Interviewer: The target is a PadR family transcriptional regulator from Eubacteriales.

Target sequence: MPKQALESLTESMFYLLMALTQGERCGTEITAFAAEITAGRVKIGPATLYTLLGKFEKEGLIAETSVLGCKRYYQITPAGRAAYTAECTRLQLCLQNAAAAAQGAFAPAALPGKELDAHDQSTLHPPLAAHPLPTV

Starting binder: GEEMEKFFKKLYKEAKKYAKKLRKKGIKVRVEGDVFPTFDAVAIVINFKKGKKKDMLVFEVYEEDEEDGFKGLDVDEVMKKIKKELKKELKQ

Predicted structure:
Amino acid sequence: MPKQALESLTESMFYLLMALTQGERCGTEITAFAAEITAGRVKIGPATLYTLLGKFEKEGLIAETSVLGCKRYYQITPAGRAAYTAECTRLQLCLQNAAAAAQGAFAPAALPGKELDAHDQSTLHPPLAAHPLPTV
Amino acid sequence: GEEMEKFFKKLYKEAKKYAKKLRKKGIKVRVEGDVFPTFDAVAIVINFKKGKKKDMLVFEVYEEDEEDGFKGLDVDEVMKKIKKELKKELKQ
């Protein structure tokens, strides 16, 4: 695999790992969990599900714990939990950055000619002197 | 529902029989699957090896919610497709 599994997760990958943080599950239970916790927004189809299970098992993020009839059960590994936690952290930072932007962090300067004649009265102040950055 | 479970059981049984025949020929193959109520579907997964490489085929069968439900999709038709696709992959 040329890509790092821990840089970013698709939503299906994220909810698959989340389902397994609660305990061992088989594939259909993972799909049910993702649909339930997202109120139907995330639907991991069977083809996607089995492809991801195979990928994550090969990468060591999950491990088979048992086989009961036609169903394989999986648990999350320490590496899988680390990948899940890293994604949670990434998402938290995204929300923090969105909040900062909403409070005007790094807003563009006012366009020339839309300000009052500031150069006729005084030197221009830094455009963001009155725009504090939001906190967490 | 109960119709979906009955269909899955028959399909899984037939897929397992076919996999057993392939294993007797030395082909590394395993079958898994389940009923997916969230999708009104069943899935059969064929895991197999092609040389050193592991590979997978997923066969999804959806319940028709209109005229026939699972009546229009029988086990023999699905098994024909499974055999056709797997033979194509194993031709290598």

Designer: All structures and substitution effects here are computed predictions, not measurements.

Interviewer: The first mutant is F39N, in a binder loop where phenylalanine lies against the target's T31 and K43 through P46. What happens?

Designer: It is predicted to bind more tightly, so F39N enters the baseline. Asparagine trades that packing for a hydrogen bond to the target's I44 backbone, and binder F36 gains contact with target G27. A compact, neutral polar group may suit this stretch of accessible backbone.

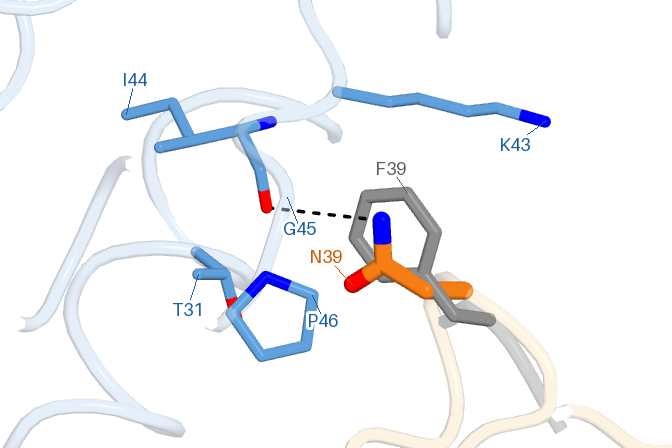
F39N beside target T31 and K43 through P46, with the old side chain gray, the new one orange and target residues blue. Throughout, dashed lines are the polar contacts of just the one model drawn; the discussion ignores those that don't recur across predictions.

Interviewer: In the binder's first helix, Y12 rests on target C70. What does Y12H do?

Designer: Predicted affinity is about the same, and the baseline stays. Histidine still meets C70, so another ring seems adequate, although binder G33 loses its backbone hydrogen bond to that cysteine and binder F36 leaves target G27.

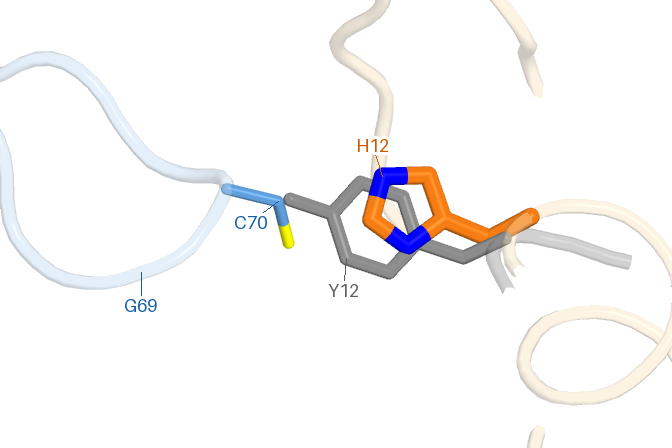
Y12H with target G69 and C70.

Interviewer: What about Y12M at that position, together with V58I, where the binder's third strand touches target A47 and Y50?

Designer: The modelled interface deteriorates, and neither is kept. Methionine retains target C70 and binder N39 picks up target P46, but isoleucine holds only A47. Losing Y50 may matter, though the pairing leaves the cause open.

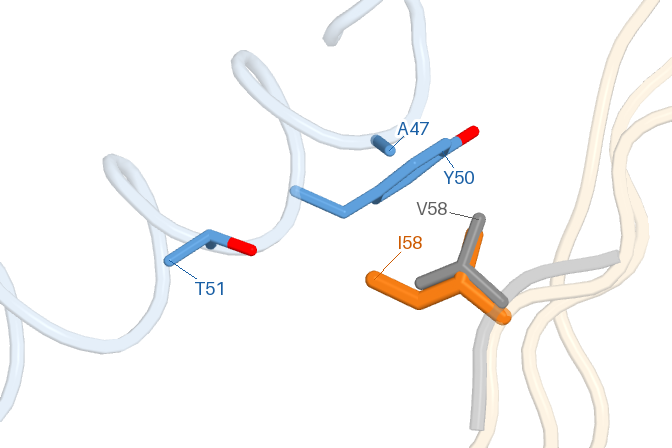
V58I with target A47, Y50 and T51.

Interviewer: F36, on the binder's first strand, nestles among target G27, T28, T31, P46, L49 and Y50. How does F36V fare?

Designer: Predicted affinity is far lower, so phenylalanine stays. The mutant has no reliable placement on the target. Valine is also hydrophobic, but probably too short to fill the space the ring occupies.

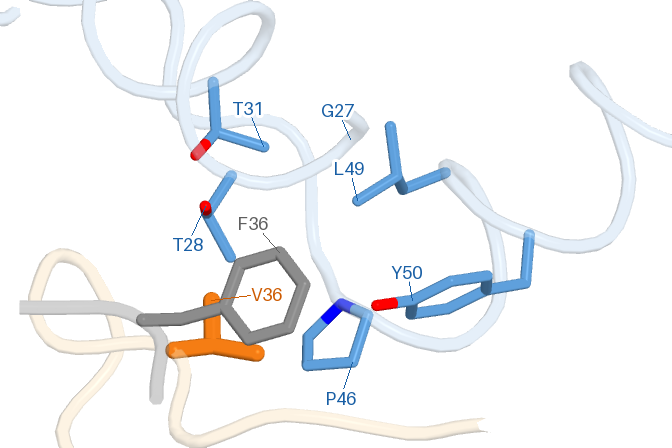
F36V amid target G27, T28, T31, P46, L49 and Y50.

Interviewer: On the same strand, E32 forms a salt bridge with target R72, and G33 makes a backbone hydrogen bond with target C70. What of E32I with G33V?

Designer: That mutant is far inferior by the score and is dropped. Its bound arrangement is uncertain. Isoleucine removes the charge pairing, while valine could crowd the close backbone approach that glycine allows; either or both may be responsible.

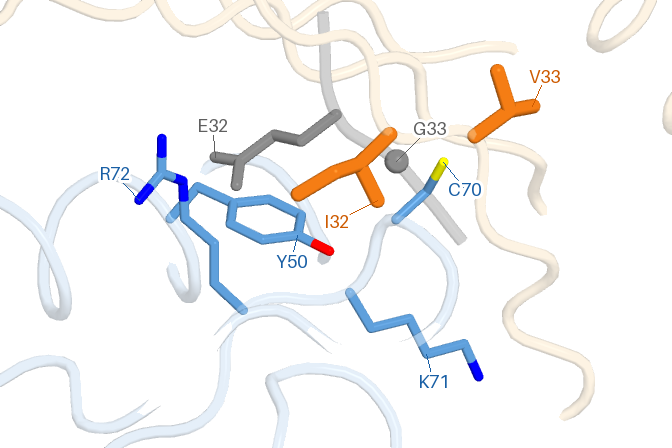
E32I and G33V near target Y50, C70, K71 and R72.

Interviewer: Binder F8 contacts target C70 from the first helix, and binder Y62 grazes target P46 from the third strand. What follows from F8M plus Y62L?

Designer: The pair is predicted to bind more weakly, leaving the baseline as it is. Methionine only brushes C70, and leucine has no consistent partner. The rings may offer reach and surface that their replacements lack.

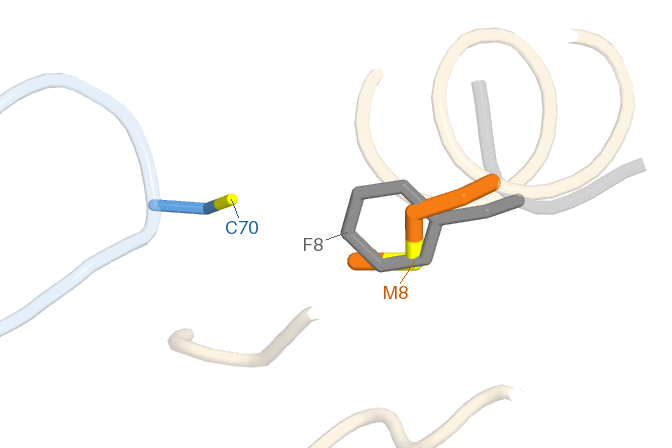
F8M beside target C70.

Interviewer: Take Y12E with N39E. In the baseline, Y12 touches target C70 and N39 bonds to the target's I44 backbone.

Designer: The modelled interface deteriorates sharply, and both are discarded. Binder E12 and K16 touch C70, but binder F8 loses it, and binder F36 loses target G27. Binder E39 meets target P46 without the hydrogen bond. Charged glutamate cannot donate such a bond and is costly to shield from water, which could hurt at either site.

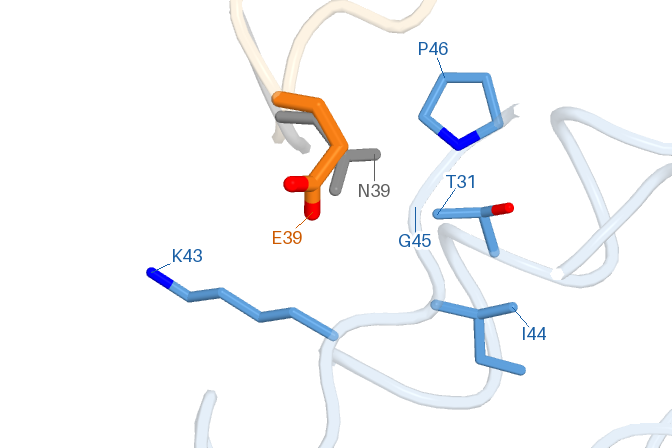
N39E with target T31 and K43 through P46.

Interviewer: The binder's loop residue T38 skims target T31, A32, A35 and K43. How does T38Y compare?

Designer: It is about level by the score and is not adopted. Tyrosine lies against target A32, A35 and E36 and hydrogen bonds to that glutamate. The contacts don't explain the lack of gain.

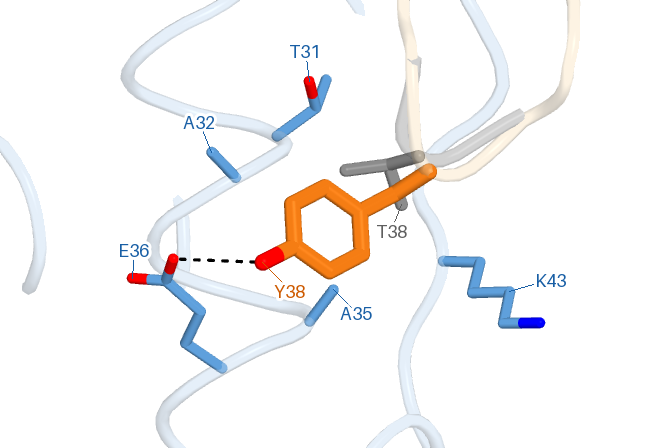
T38Y near target T31, A32, A35, E36 and K43.

Interviewer: And F36T with P37L? These replace the binder's ring between target T28, P46 and Y50, and a loop proline lightly touching T28.

Designer: This mutant is predicted to bind much more weakly and is set aside. No dependable complex emerges. The result echoes F36V, consistent with a need for the large ring, but removing proline may also loosen the loop.

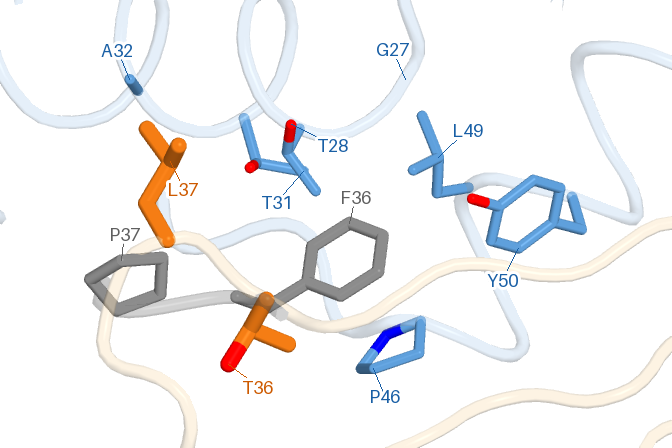
F36T and P37L with target residues including T28, T31, P46 and Y50.

Interviewer: Binder N47, on the second strand, has no regular target contact, while M56, on the third, meets target Y50 and T51. What do N47E and M56H do?

Designer: Predicted affinity is lower, so neither carries forward. Salt bridges form from binder E47 to target R72 and from binder R30 to target E64. However, histidine keeps only T51, and binder K54 sits near the similarly positive R72. Lost Y50 packing and repulsion may outweigh the new attractions.

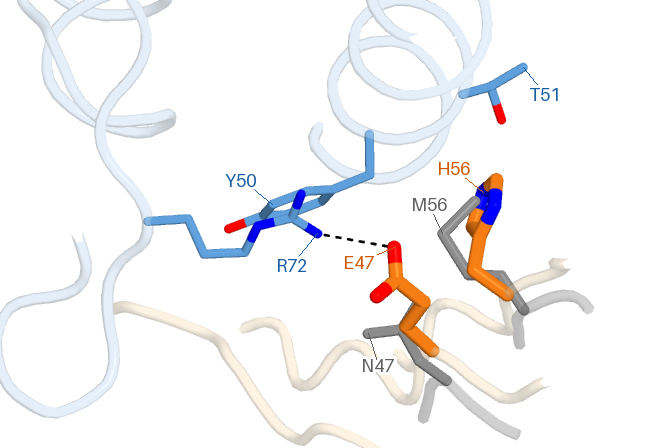
M56H and N47E with target Y50, T51 and R72.

Interviewer: V45, on the binder's second strand, also leans on target Y50. What is the result of V45F?

Designer: By the score it is far inferior, and valine remains. The binder cannot be placed with confidence. Plausibly the fit against Y50 is already close, leaving no room for a ring.

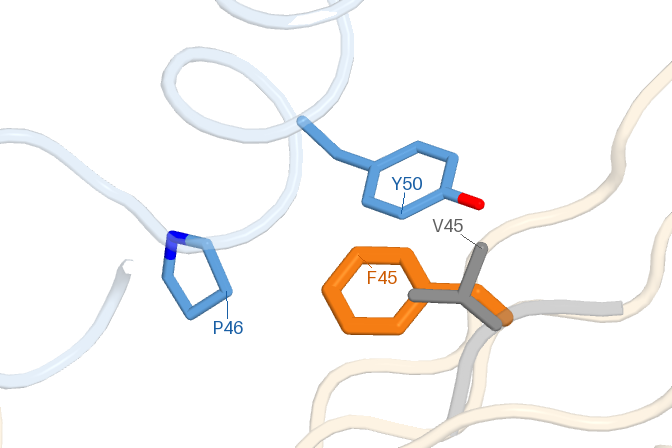
V45F near target P46 and Y50.

Interviewer: What about E32W alone, replacing the binder glutamate that lies along target R72 and pairs with its charge?

Designer: The modelled interface improves, and E32W joins F39N in the baseline. Tryptophan contacts target Y50 and R72, while binder R30 gains a salt bridge with target E64. A broad aromatic face suits both tyrosine and arginine, which likely more than repays the lost charge pair.

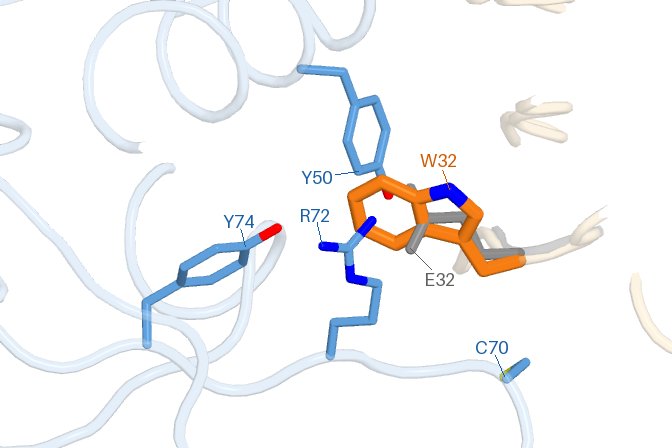
E32W with target Y50, C70, R72 and Y74.

Interviewer: That R30, on the binder's first strand, also touches target R72 despite their like charges. How does R30K turn out?

Designer: Predicted affinity hardly moves, and arginine stays. Lysine loses the bridge to target E64 and the packing on R72 while remaining near its charge, suggesting those contacts add little overall.

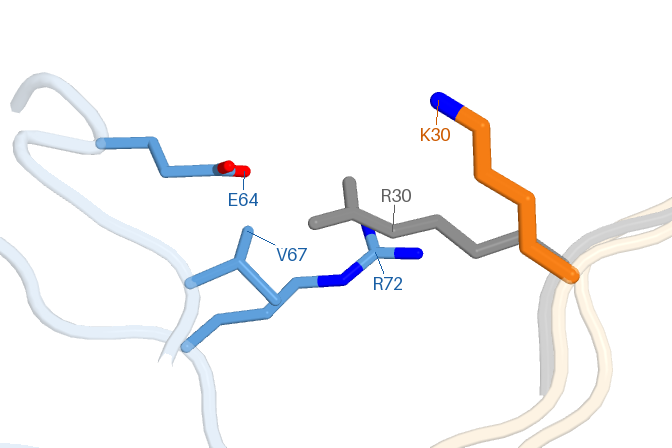
R30K near target E64, V67 and R72.

Interviewer: Binder A43, on the second strand, makes only glancing contact with target P46 and Y50. What happens with A43I?

Designer: It is predicted to bind far more weakly and is rejected. There is no trustworthy bound structure to inspect. Light contact need not mean spare room, and a branched side chain may hold the surfaces apart.

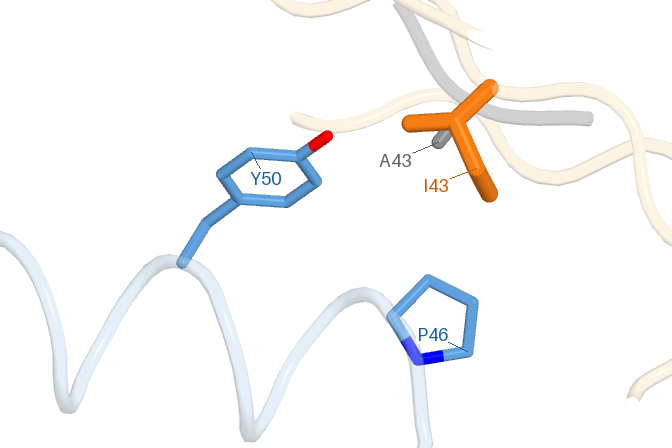
A43I beside target P46 and Y50.

Interviewer: Consider N39Y with Y62W. Binder N39 now bonds to the target's I44 backbone and touches target P46, which binder Y62 just reaches.

Designer: The mutant is inferior by the score, so the baseline holds. Tyrosine keeps the hydrogen bond and contacts target T31, K43 and I44, while tryptophan settles on P46. Bulk at binder position 39 may be unfavorable, as F39N suggests, but Y62W could also be the cause.

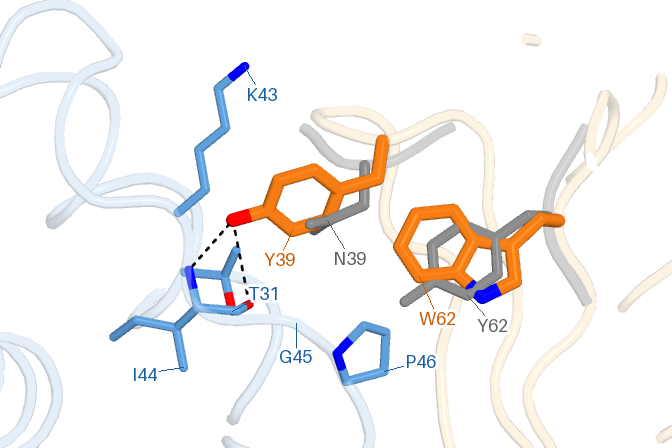
N39Y and Y62W with target T31 and K43 through P46.

Interviewer: Back at binder R30, between target E64 and R72, what does R30W give?

Designer: The modelled interface is about as good as before, and the substitution is not kept. Tryptophan merely brushes R72. Removing the positive charge eliminates attraction and repulsion together, and alongside R30K this suggests a tolerant position.

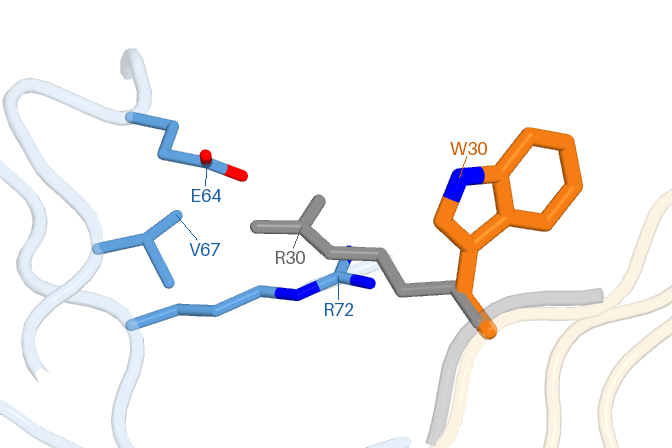
R30W with target E64, V67 and R72.

Interviewer: How about A43M, putting a flexible chain where the binder's alanine grazes target P46 and Y50?

Designer: Predicted affinity is much lower, and alanine is retained. Again no convincing placement appears. Since branched and flexible replacements fare alike, size is the likely problem.

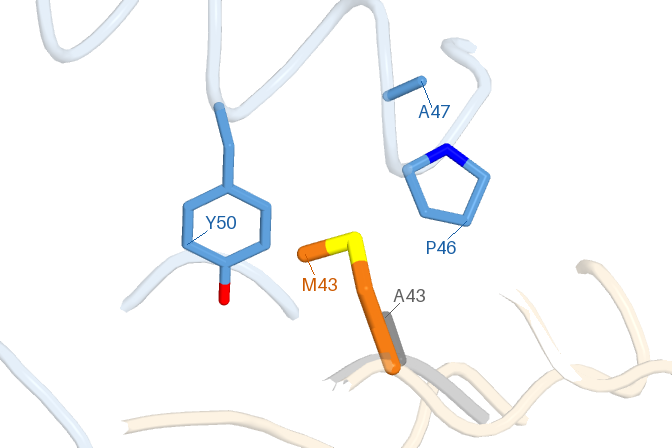
A43M near target P46, A47 and Y50.

Interviewer: What of T38I with E66Q, both in binder loops? T38 lightly touches target T31, A32, A35 and K43, and E66 has no lasting target contact.

Designer: Predicted affinity is higher, and both enter the baseline. Isoleucine sits against A32, A35 and K43, while glutamine finds no steady partner. A nonpolar side chain plausibly suits the alanines and the lysine's hydrocarbon stem, but neither substitution is tested alone, so the credit stays with the pair.

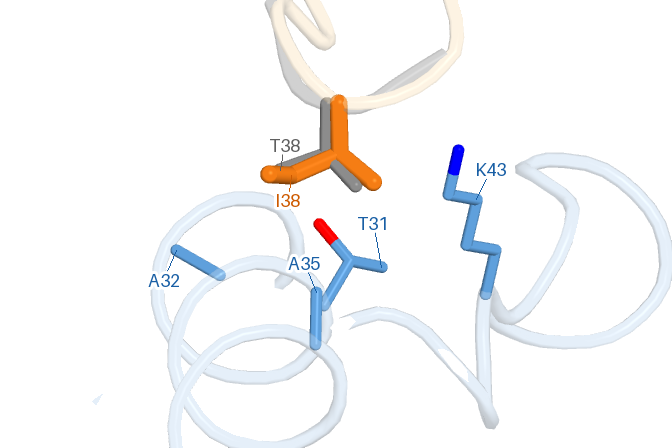
T38I with target T31, A32, A35 and K43.

Interviewer: Binder E67 is another loop residue without a stable target contact. What does E67P change?

Designer: The score is essentially unchanged, and glutamate stays. Proline does not engage the target either, so charge and flexibility here probably matter little to the interface.

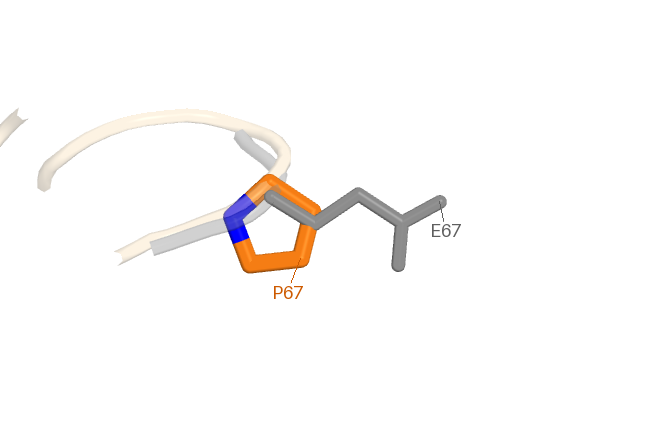
E67P, with no target residue close enough to be drawn.

Interviewer: Which design is best overall?

Designer: The one carrying E32W, T38I, F39N and E66Q. It is predicted to bind far more tightly than the starting binder, and its interface is modelled with confidence.

Final binder: GEEMEKFFKKLYKEAKKYAKKLRKKGIKVRVWGDVFPINDAVAIVINFKKGKKKDMLVFEVYEEDQEDGFKGLDVDEVMKKIKKELKKELKQ

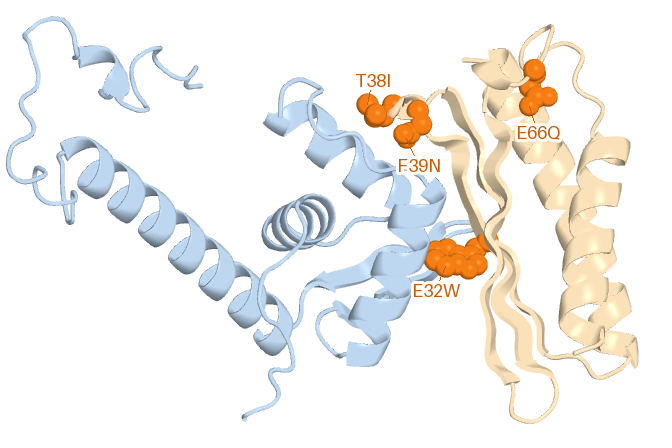
The final complex, with the target pale blue, the binder pale orange and side chains that differ from the start as orange spheres.

Interviewer: What does this target want from a binder?

Designer: The predictions favor large aromatic side chains on the binder's first strand: F36 among target T28, P46, L49 and Y50, and W32 against target Y50, R72 and Y74. Between them, binder G33 and V35 make backbone hydrogen bonds to target C70 and T28, and binder D34 pairs with target K71. The binder's F8 and Y12 rings cover C70.

Across target P46, A47 and Y50, they favor keeping the binder's nonpolar surface of tiny A43, modest V45 and V58, and flexible M56, with binder E60 bonding to the A47 backbone. In the binder's loop, they favor small, neutral N39, although its hydrogen bond is absent from the final model, and I38, whose support comes jointly with Q66.

They argue against shrinking binder F36, enlarging A43 or V45, or placing glutamate at both 12 and 39. Extra salt bridges and hydrogen bonds do not reliably raise predicted affinity; a close, uncrowded fit around target Y50 appears to be the better guide.